# Side-chain changes in a minibinder against a Roseobacteraceae Hpt domain

The target was an Hpt domain-containing protein from Roseobacteraceae. Its site was a mostly helical surface, with hydrophobic side chains lying among many acidic ones.

Target sequence: MINWDRVTELREEIGPEDFAEVVEIFLEEVEQVTSRLETAPSMASLGADLHFLKGGALNLGFNAFSTLCQAGETSCAEGTPESVDIARILQAYAESKAEFQAQLNA

Starting 65-residue binder: MAEKYRGLTRAELRVLMTRRLPGYKAMLAEFLAQVEADGPISLFARRTIELLQQEVAEKERVLAQ

The two are predicted to dock like this:
């Protein structure tokens, strides 16, 4: 679900305090989008939203979430935004965030 | 982790930096490639790139001494 080698490498490279900062920024930016998708999704902007989520998630190593975002983005580009399983995407984020925070607190 | 360099001689630090620098550069390149491929850059990506660039520059400066 998460690429822990990438997470650990980033934390070691920038230090634990700066890592905590960029993680906080990541979570805030992602949740602004996921909150909108949960409460008032728009088929017109869904592709752009998933594209944004995919990029950030891949960079931090939320691989499972990023893969689902990419699949959804592809569906939007093919003209079938209604086929995107938004609930599954949001669940994958919640599961990834829970795993991420549990491991960081360990 | 920042304390991992505490107590190292200059020679030991130089050896460590020589080993570690390619990893820093590889991660920075991955972030930059993602930014160049995508549209609006996230604040997460911008801040992370800035921090990685600072680390690479510092290590190159140490190795140049």
């Amino acid at each position: 679900m998460i690429n822990w080698d990438r997470v650990t490498e980033l934390r070691e490279e920038i230090g634990p305090e700066d890592f905590a900062e960029v993680v906080e920024i990541f979570l805030e930016e992602v949740e602004q989008v996921t909150s909108r998708l949960e409460t008032a999704p728009s088929m017109a902007s869904l592709g752009a939203d998933l594209h944004f989520l995919k990029g950030g998630a891949l960079n931090l190593g939320f691989n499972a979430f990023s893969t689902l975002c990419q699949a959804g983005e592809t569906s939007c580009a093919e003209g079938t935004p209604e086929s995107v399983d938004i609930a599954r995407i949001l669940q994958a984020y919640a599961e990834s965030k829970a795993e991420f925070q549990a491991q960081l607190n360990a | 982790m920042a304390e991992k360099y505490r107590g190292l001689t200059r020679a030991e630090l130089r050896v460590l930096m020589t080993r570690r620098l390619p990893g820093y550069k590889a991660m920075l390149a991955e972030f930059l490639a993602q930014v160049e491929a995508d549209g609006p850059i996230s604040l997460f990506a911008r801040r992370t790139i800035e921090l990685l660039q600072q680390e690479v520059a510092e290590k190159e400066r140490v190795l140049a001494q």

Every structure here, and every gain, loss or tie in binding, was computed rather than measured.

## Leu43Asn + Phe44Ser

With Leu43Asn + Phe44Ser, the binder was predicted to hold the target more loosely. Both positions, at the start of its second helix, had made backbone hydrogen bonds to target Glu29, and Phe44 had rested against target Val22, Phe26, Asn59 and Leu60. The mutant could not be placed reliably, so blaming the lost ring was only an inference.

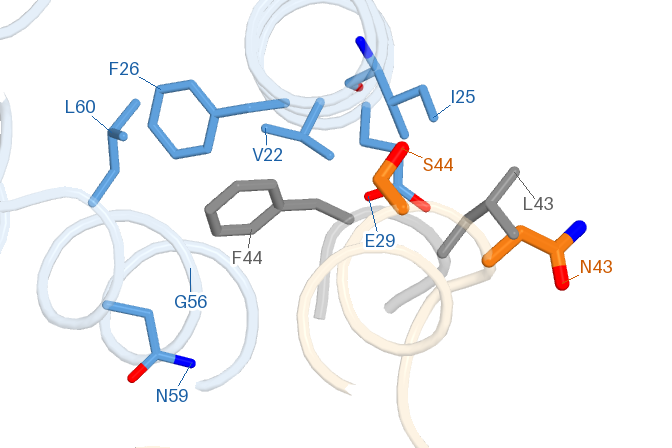
Leu43Asn + Phe44Ser overlaid on the parent pose near target Phe26 and Glu29, with old side chains gray, new ones orange and target residues blue. Each close-up shows one of several predicted models, with close polar atoms joined by dashes; the text follows the consensus of the predictions, so the two can differ.

## Phe31Ile

After Phe31Ile, the complex was expected to form less readily. Phe31, in the binder's first helix, had leaned on target Asn59. A branched side chain may have replaced the flat ring poorly, though no dependable pose emerged to check this.

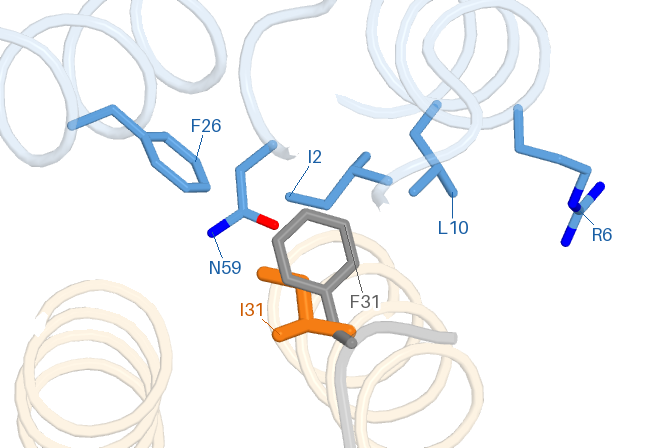
Phe31Ile with target Leu10, Phe26 and Asn59.

## Phe44Leu

Phe44Leu decreased predicted binding relative to the parent sequence. The mutant's placement was uncertain, but hydrophobicity alone seemed insufficient: the patch around target Val22 and Phe26 probably needed the larger aromatic ring.

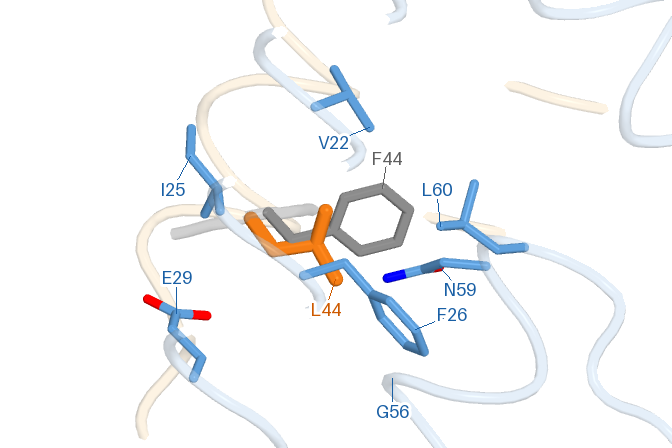
Phe44Leu with target Val22, Phe26 and Leu60.

## Arg47Ala + Thr48Glu

Carrying Arg47Ala + Thr48Glu, the binder was modelled as binding far more loosely. In its second helix, Arg47 had formed a salt bridge with target Glu21, and Thr48 had touched target Leu10. No trustworthy pose resulted, but removing a positive charge while adding a negative one plausibly suited this acidic site badly.

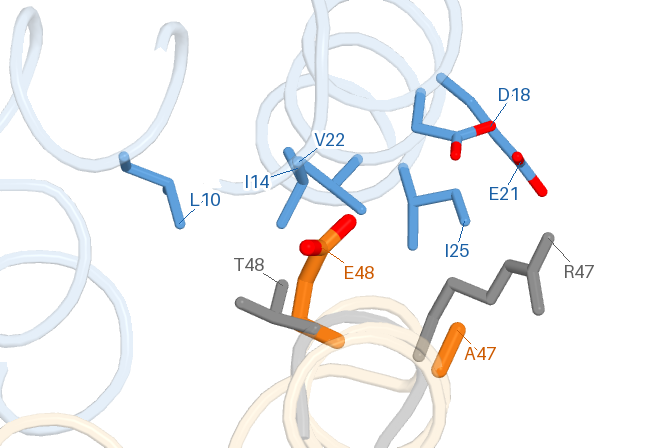
Arg47Ala + Thr48Glu overlaid on the parent pose, with target Leu10 and Glu21.

## Leu51His

Leu51His gave a complex predicted to form less readily. Leu51, further along the binder's second helix, had contacted target Ile14 and Asp18. A rigid, polar ring may have fitted poorly there, although the new geometry remained unresolved.

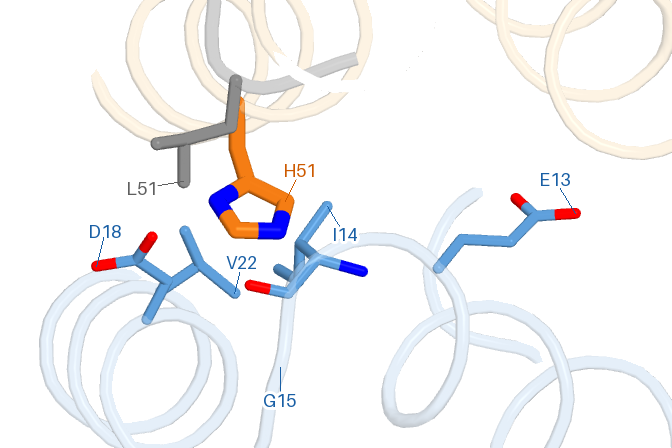
Leu51His overlaid on the parent pose, with target Ile14 and Asp18.

## Leu43His + Arg47Ile

For Leu43His + Arg47Ile, computed binding fell below that of the parent sequence. Isoleucine could not keep the salt bridge to target Glu21, but with paired changes and an uncertain pose, neither change could be singled out.

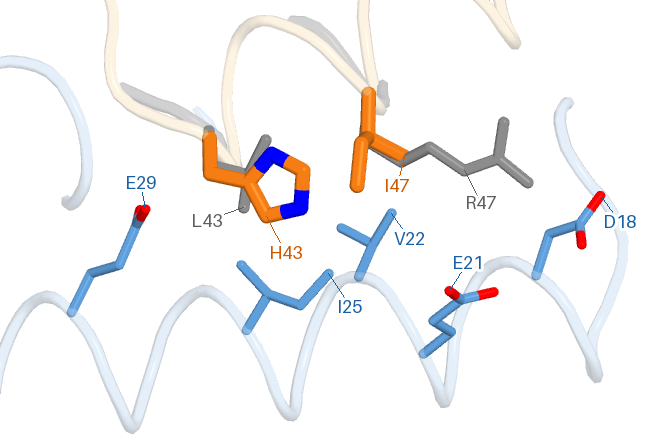
Leu43His + Arg47Ile with target Glu21, Ile25 and Glu29.

## Phe31Tyr + Phe44Asp

The Phe31Tyr + Phe44Asp mutant was predicted to bind much more loosely, and no reliable arrangement was found. A carboxylate facing target Val22 and Phe26, close to Glu29, was probably costly. The effect of the tyrosine could not be separated.

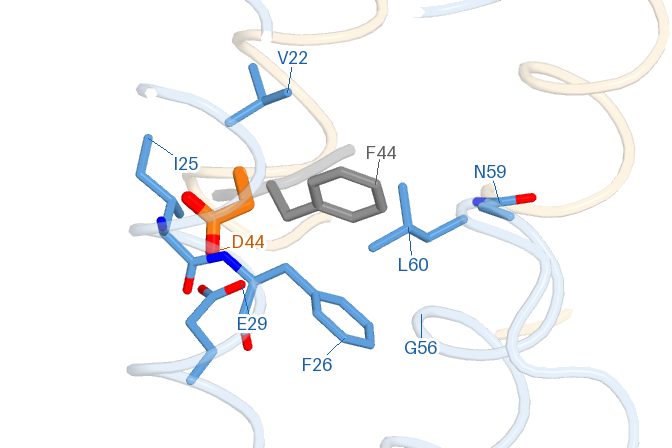
Phe44Asp overlaid on the parent pose, with target Val22, Phe26 and Glu29.

## Tyr24His + Met27Leu

With Tyr24His + Met27Leu, the complex was expected to form about as readily as before. In the binder's first helix, His24 kept tyrosine's contact with target Glu13 and added a hydrogen bond, while Leu27 covered much the same surface as methionine. Binder Asp38 lost its hydrogen bond to target His51, perhaps offsetting the gain. The starting design remained the parent sequence.

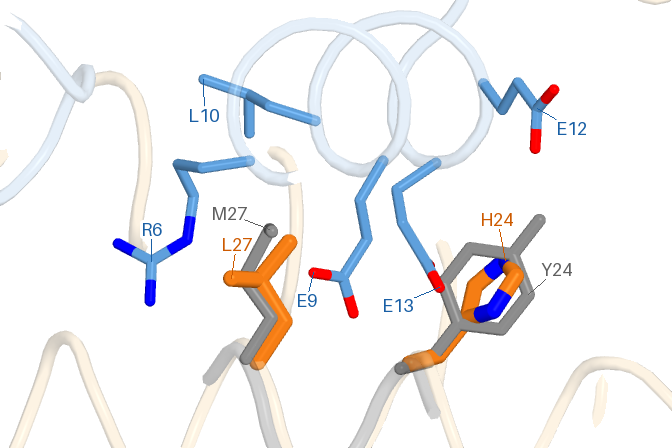
Tyr24His + Met27Leu with target Arg6, Glu9, Leu10 and Glu13.

## Met1Ser + Pro40Tyr

Met1Ser + Pro40Tyr increased predicted binding, and the mutant became the parent sequence. Neither original residue had engaged the target steadily, and Ser1 did not either. Tyr40, in the binder loop between the helices, lay against target His51 and Phe52 and hydrogen-bonded to the latter's backbone. That made it the likelier contributor, though it was never tested alone.

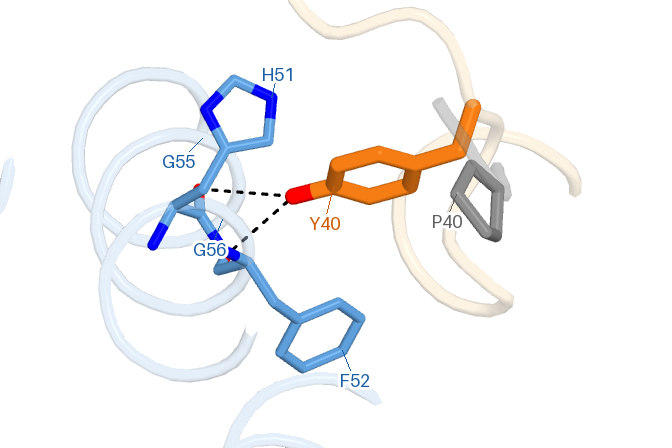
Pro40Tyr with target His51 and Phe52.

## Tyr24Asn

Once Tyr24Asn was introduced, the binder was predicted to bind more tightly, and the change was kept. Tyrosine had rested on target Glu13 and bonded to its backbone. Asparagine retained a bond to that backbone and added further hydrogen bonding to Glu13, including through its own main chain. The short amide apparently suited this close polar contact.

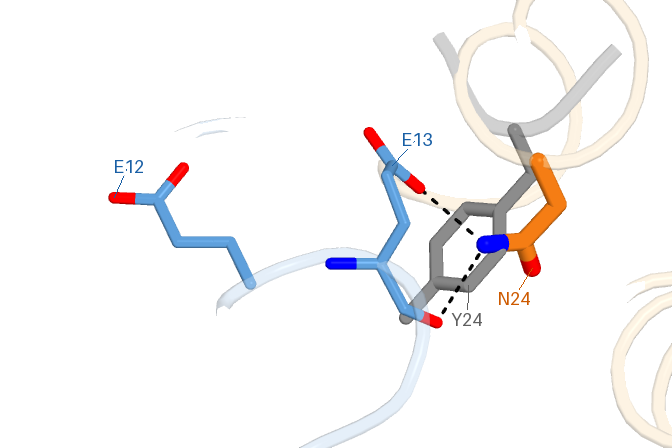
Tyr24Asn with target Glu12 and Glu13.

## Asp38Pro

Following Asp38Pro, the modelled complex formed less readily. Asp38, late in the binder's first helix, had made a backbone hydrogen bond to target His51, whereas proline made no lasting contact. Binder Asn24 also lost some bonding to target Glu13, suggesting that proline disturbed how the helix sat.

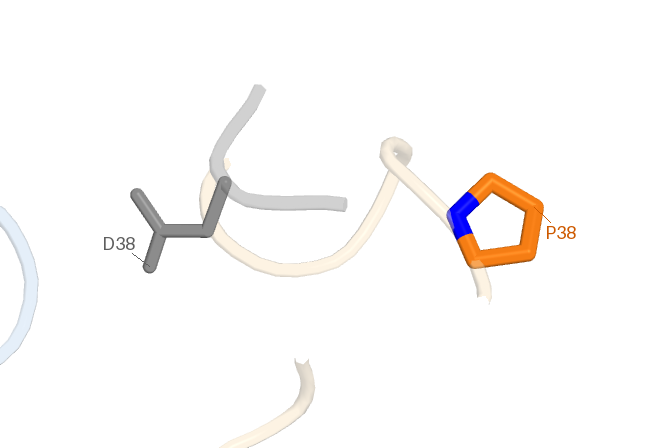
Asp38Pro, with the parent binder overlaid on the mutant pose.

## Leu43Arg

With Leu43Arg, expected binding stayed roughly level with the parent sequence, so leucine was retained. Arginine preserved the backbone hydrogen bond to target Glu29, touched Ile25 and formed a salt bridge with Glu28. Losses around target Glu13 may have cancelled these additions.

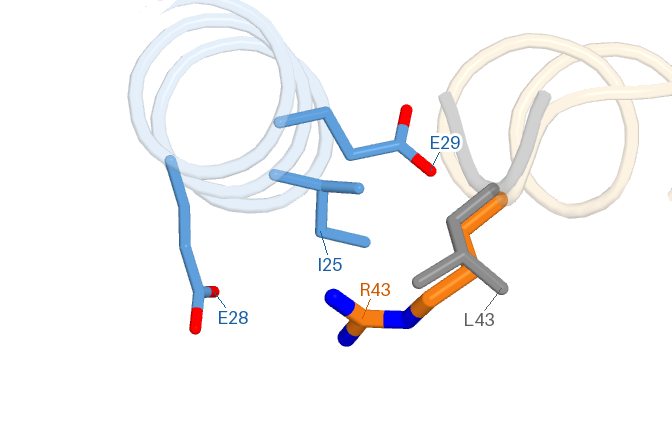
Leu43Arg with target Ile25, Glu28 and Glu29.

## Leu51Ala

Leu51Ala made the binder's predicted grip tighter and was carried forward. Alanine still reached target Ile14 and Asp18, and binder Leu52 now met target Glu13, although hydrogen bonds to target His51 and Phe52 disappeared. The smaller side chain may have let the second helix settle more comfortably.

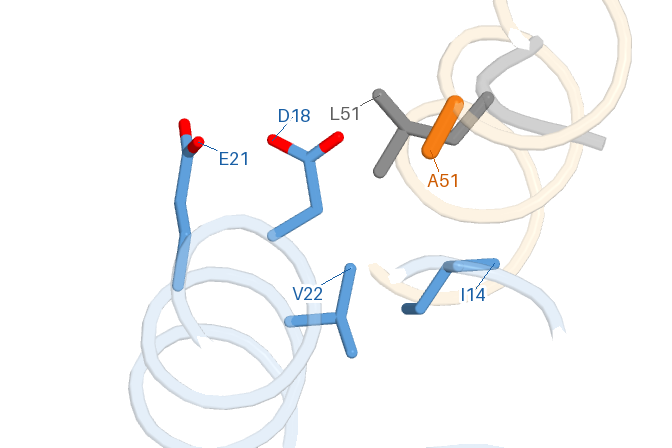
Leu51Ala with target Ile14 and Asp18.

## Met27Arg + Arg47Asn

After Met27Arg + Arg47Asn, the complex was computed to form far less readily. Binder Met27 had covered target Glu9, Leu10 and Glu13, while Arg47 had paired with target Asp18 and Glu21. Neither replacement held a steady contact, and the binder took a different pose, plausibly because both helices lost an anchor at once.

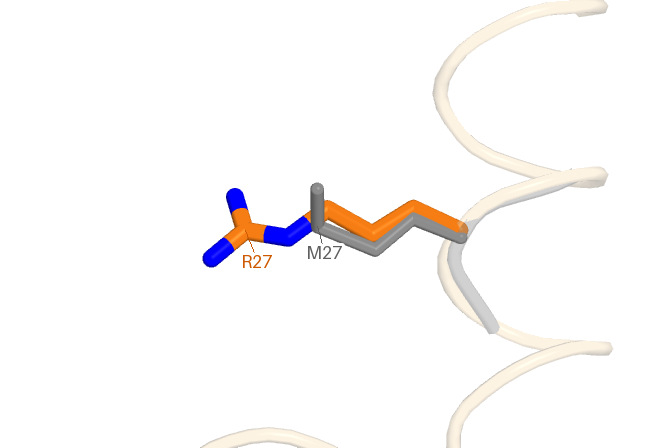
Met27Arg, with the parent binder overlaid on the mutant pose.

## Asn24Leu

Asn24Leu sharply decreased predicted binding relative to the parent sequence. Leucine still touched target Glu13 but made none of asparagine's hydrogen bonds, supporting the idea that this position depended on polar interactions.

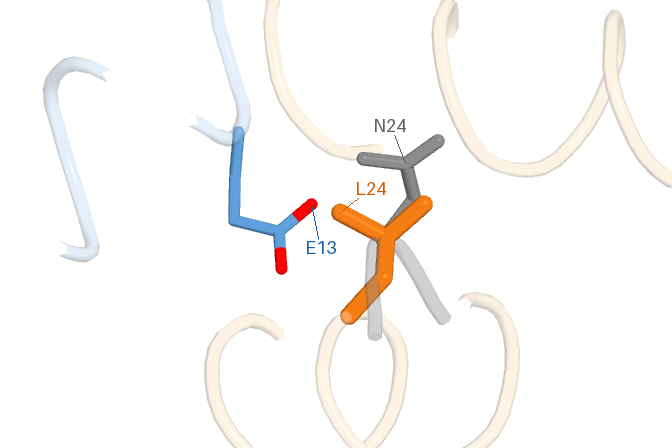
Asn24Leu with target Glu13.

## Ala51Phe + Glu55Met

With Ala51Phe + Glu55Met, the binder was expected to bind far more loosely. Met55, in its second helix, removed a negative charge near target Asp18, but Phe51 left target Ile14 and reached Glu21 and Val22. The pose shifted, and binder Asn24 lost hydrogen bonds to target Glu13. Crowding at position 51 would fit the histidine and alanine results, though the changes were not separated.

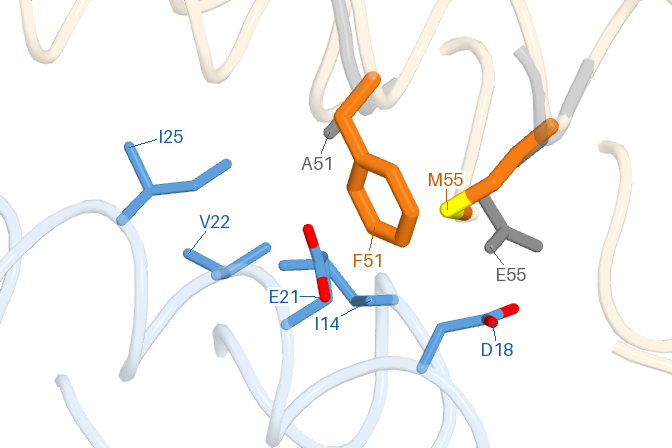
Ala51Phe + Glu55Met with target Ile14, Asp18 and Glu21, the parent binder overlaid on the mutant pose.

## Leu13Thr + Arg20Asp

Leu13Thr + Arg20Asp gave a complex predicted to form more readily, and both changes were kept. In the binder's first helix, position 13 had no steady target contact before or after. Arg20 had hydrogen-bonded to the backbone of target Glu12, whereas Asp20 only grazed target Glu13. These contacts did not explain the gain.

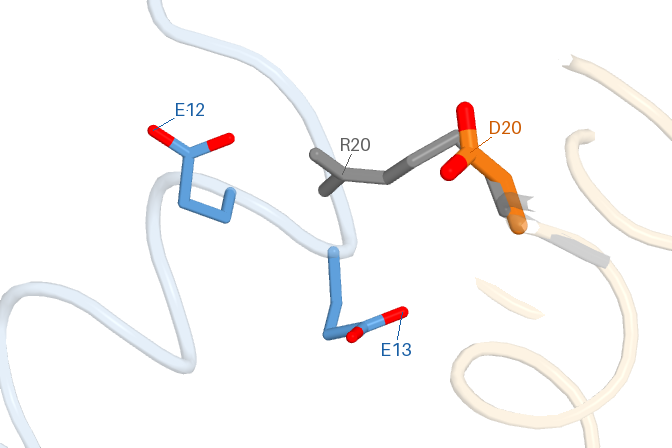
Arg20Asp with target Glu12 and Glu13.

## What this target wanted from a binder

The best design combined Met1Ser + Leu13Thr + Arg20Asp + Tyr24Asn + Pro40Tyr + Leu51Ala. It ranked far above the start in predicted binding, with a confidently modelled interface.

Final sequence: SAEKYRGLTRAETRVLMTRDLPGNKAMLAEFLAQVEADGYISLFARRTIEALQQEVAEKERVLAQ

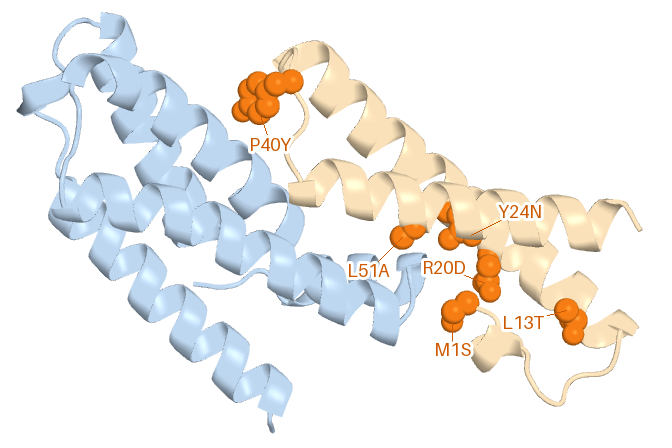
The final complex, with the target pale blue, the binder pale orange and side chains that differ from the start as orange spheres.

The predictions favored phenylalanine at binder position 44, against target Val22 and Phe26, and at 31, beside target Asn59. They also favored a hydrogen-bonding asparagine at 24, facing target Glu13, and a small residue at 51, over target Ile14 and Asp18. Evidence from paired changes alone supported arginine at 47 for target Asp18 and Glu21, a hydrophobic residue at 27 over target Leu10, and tyrosine at 40 against target His51 and Phe52. Binder position 43, which hydrogen-bonded through its backbone, accepted leucine or arginine.

On the binder, the predictions disfavored smaller or polar residues at 44, isoleucine at 31, leucine at 24, bulky rings at 51 and proline at 38. Every mutant that gave up Arg47 also had weaker predicted binding, yet adding arginine elsewhere brought no computed gain, despite the target's acidity.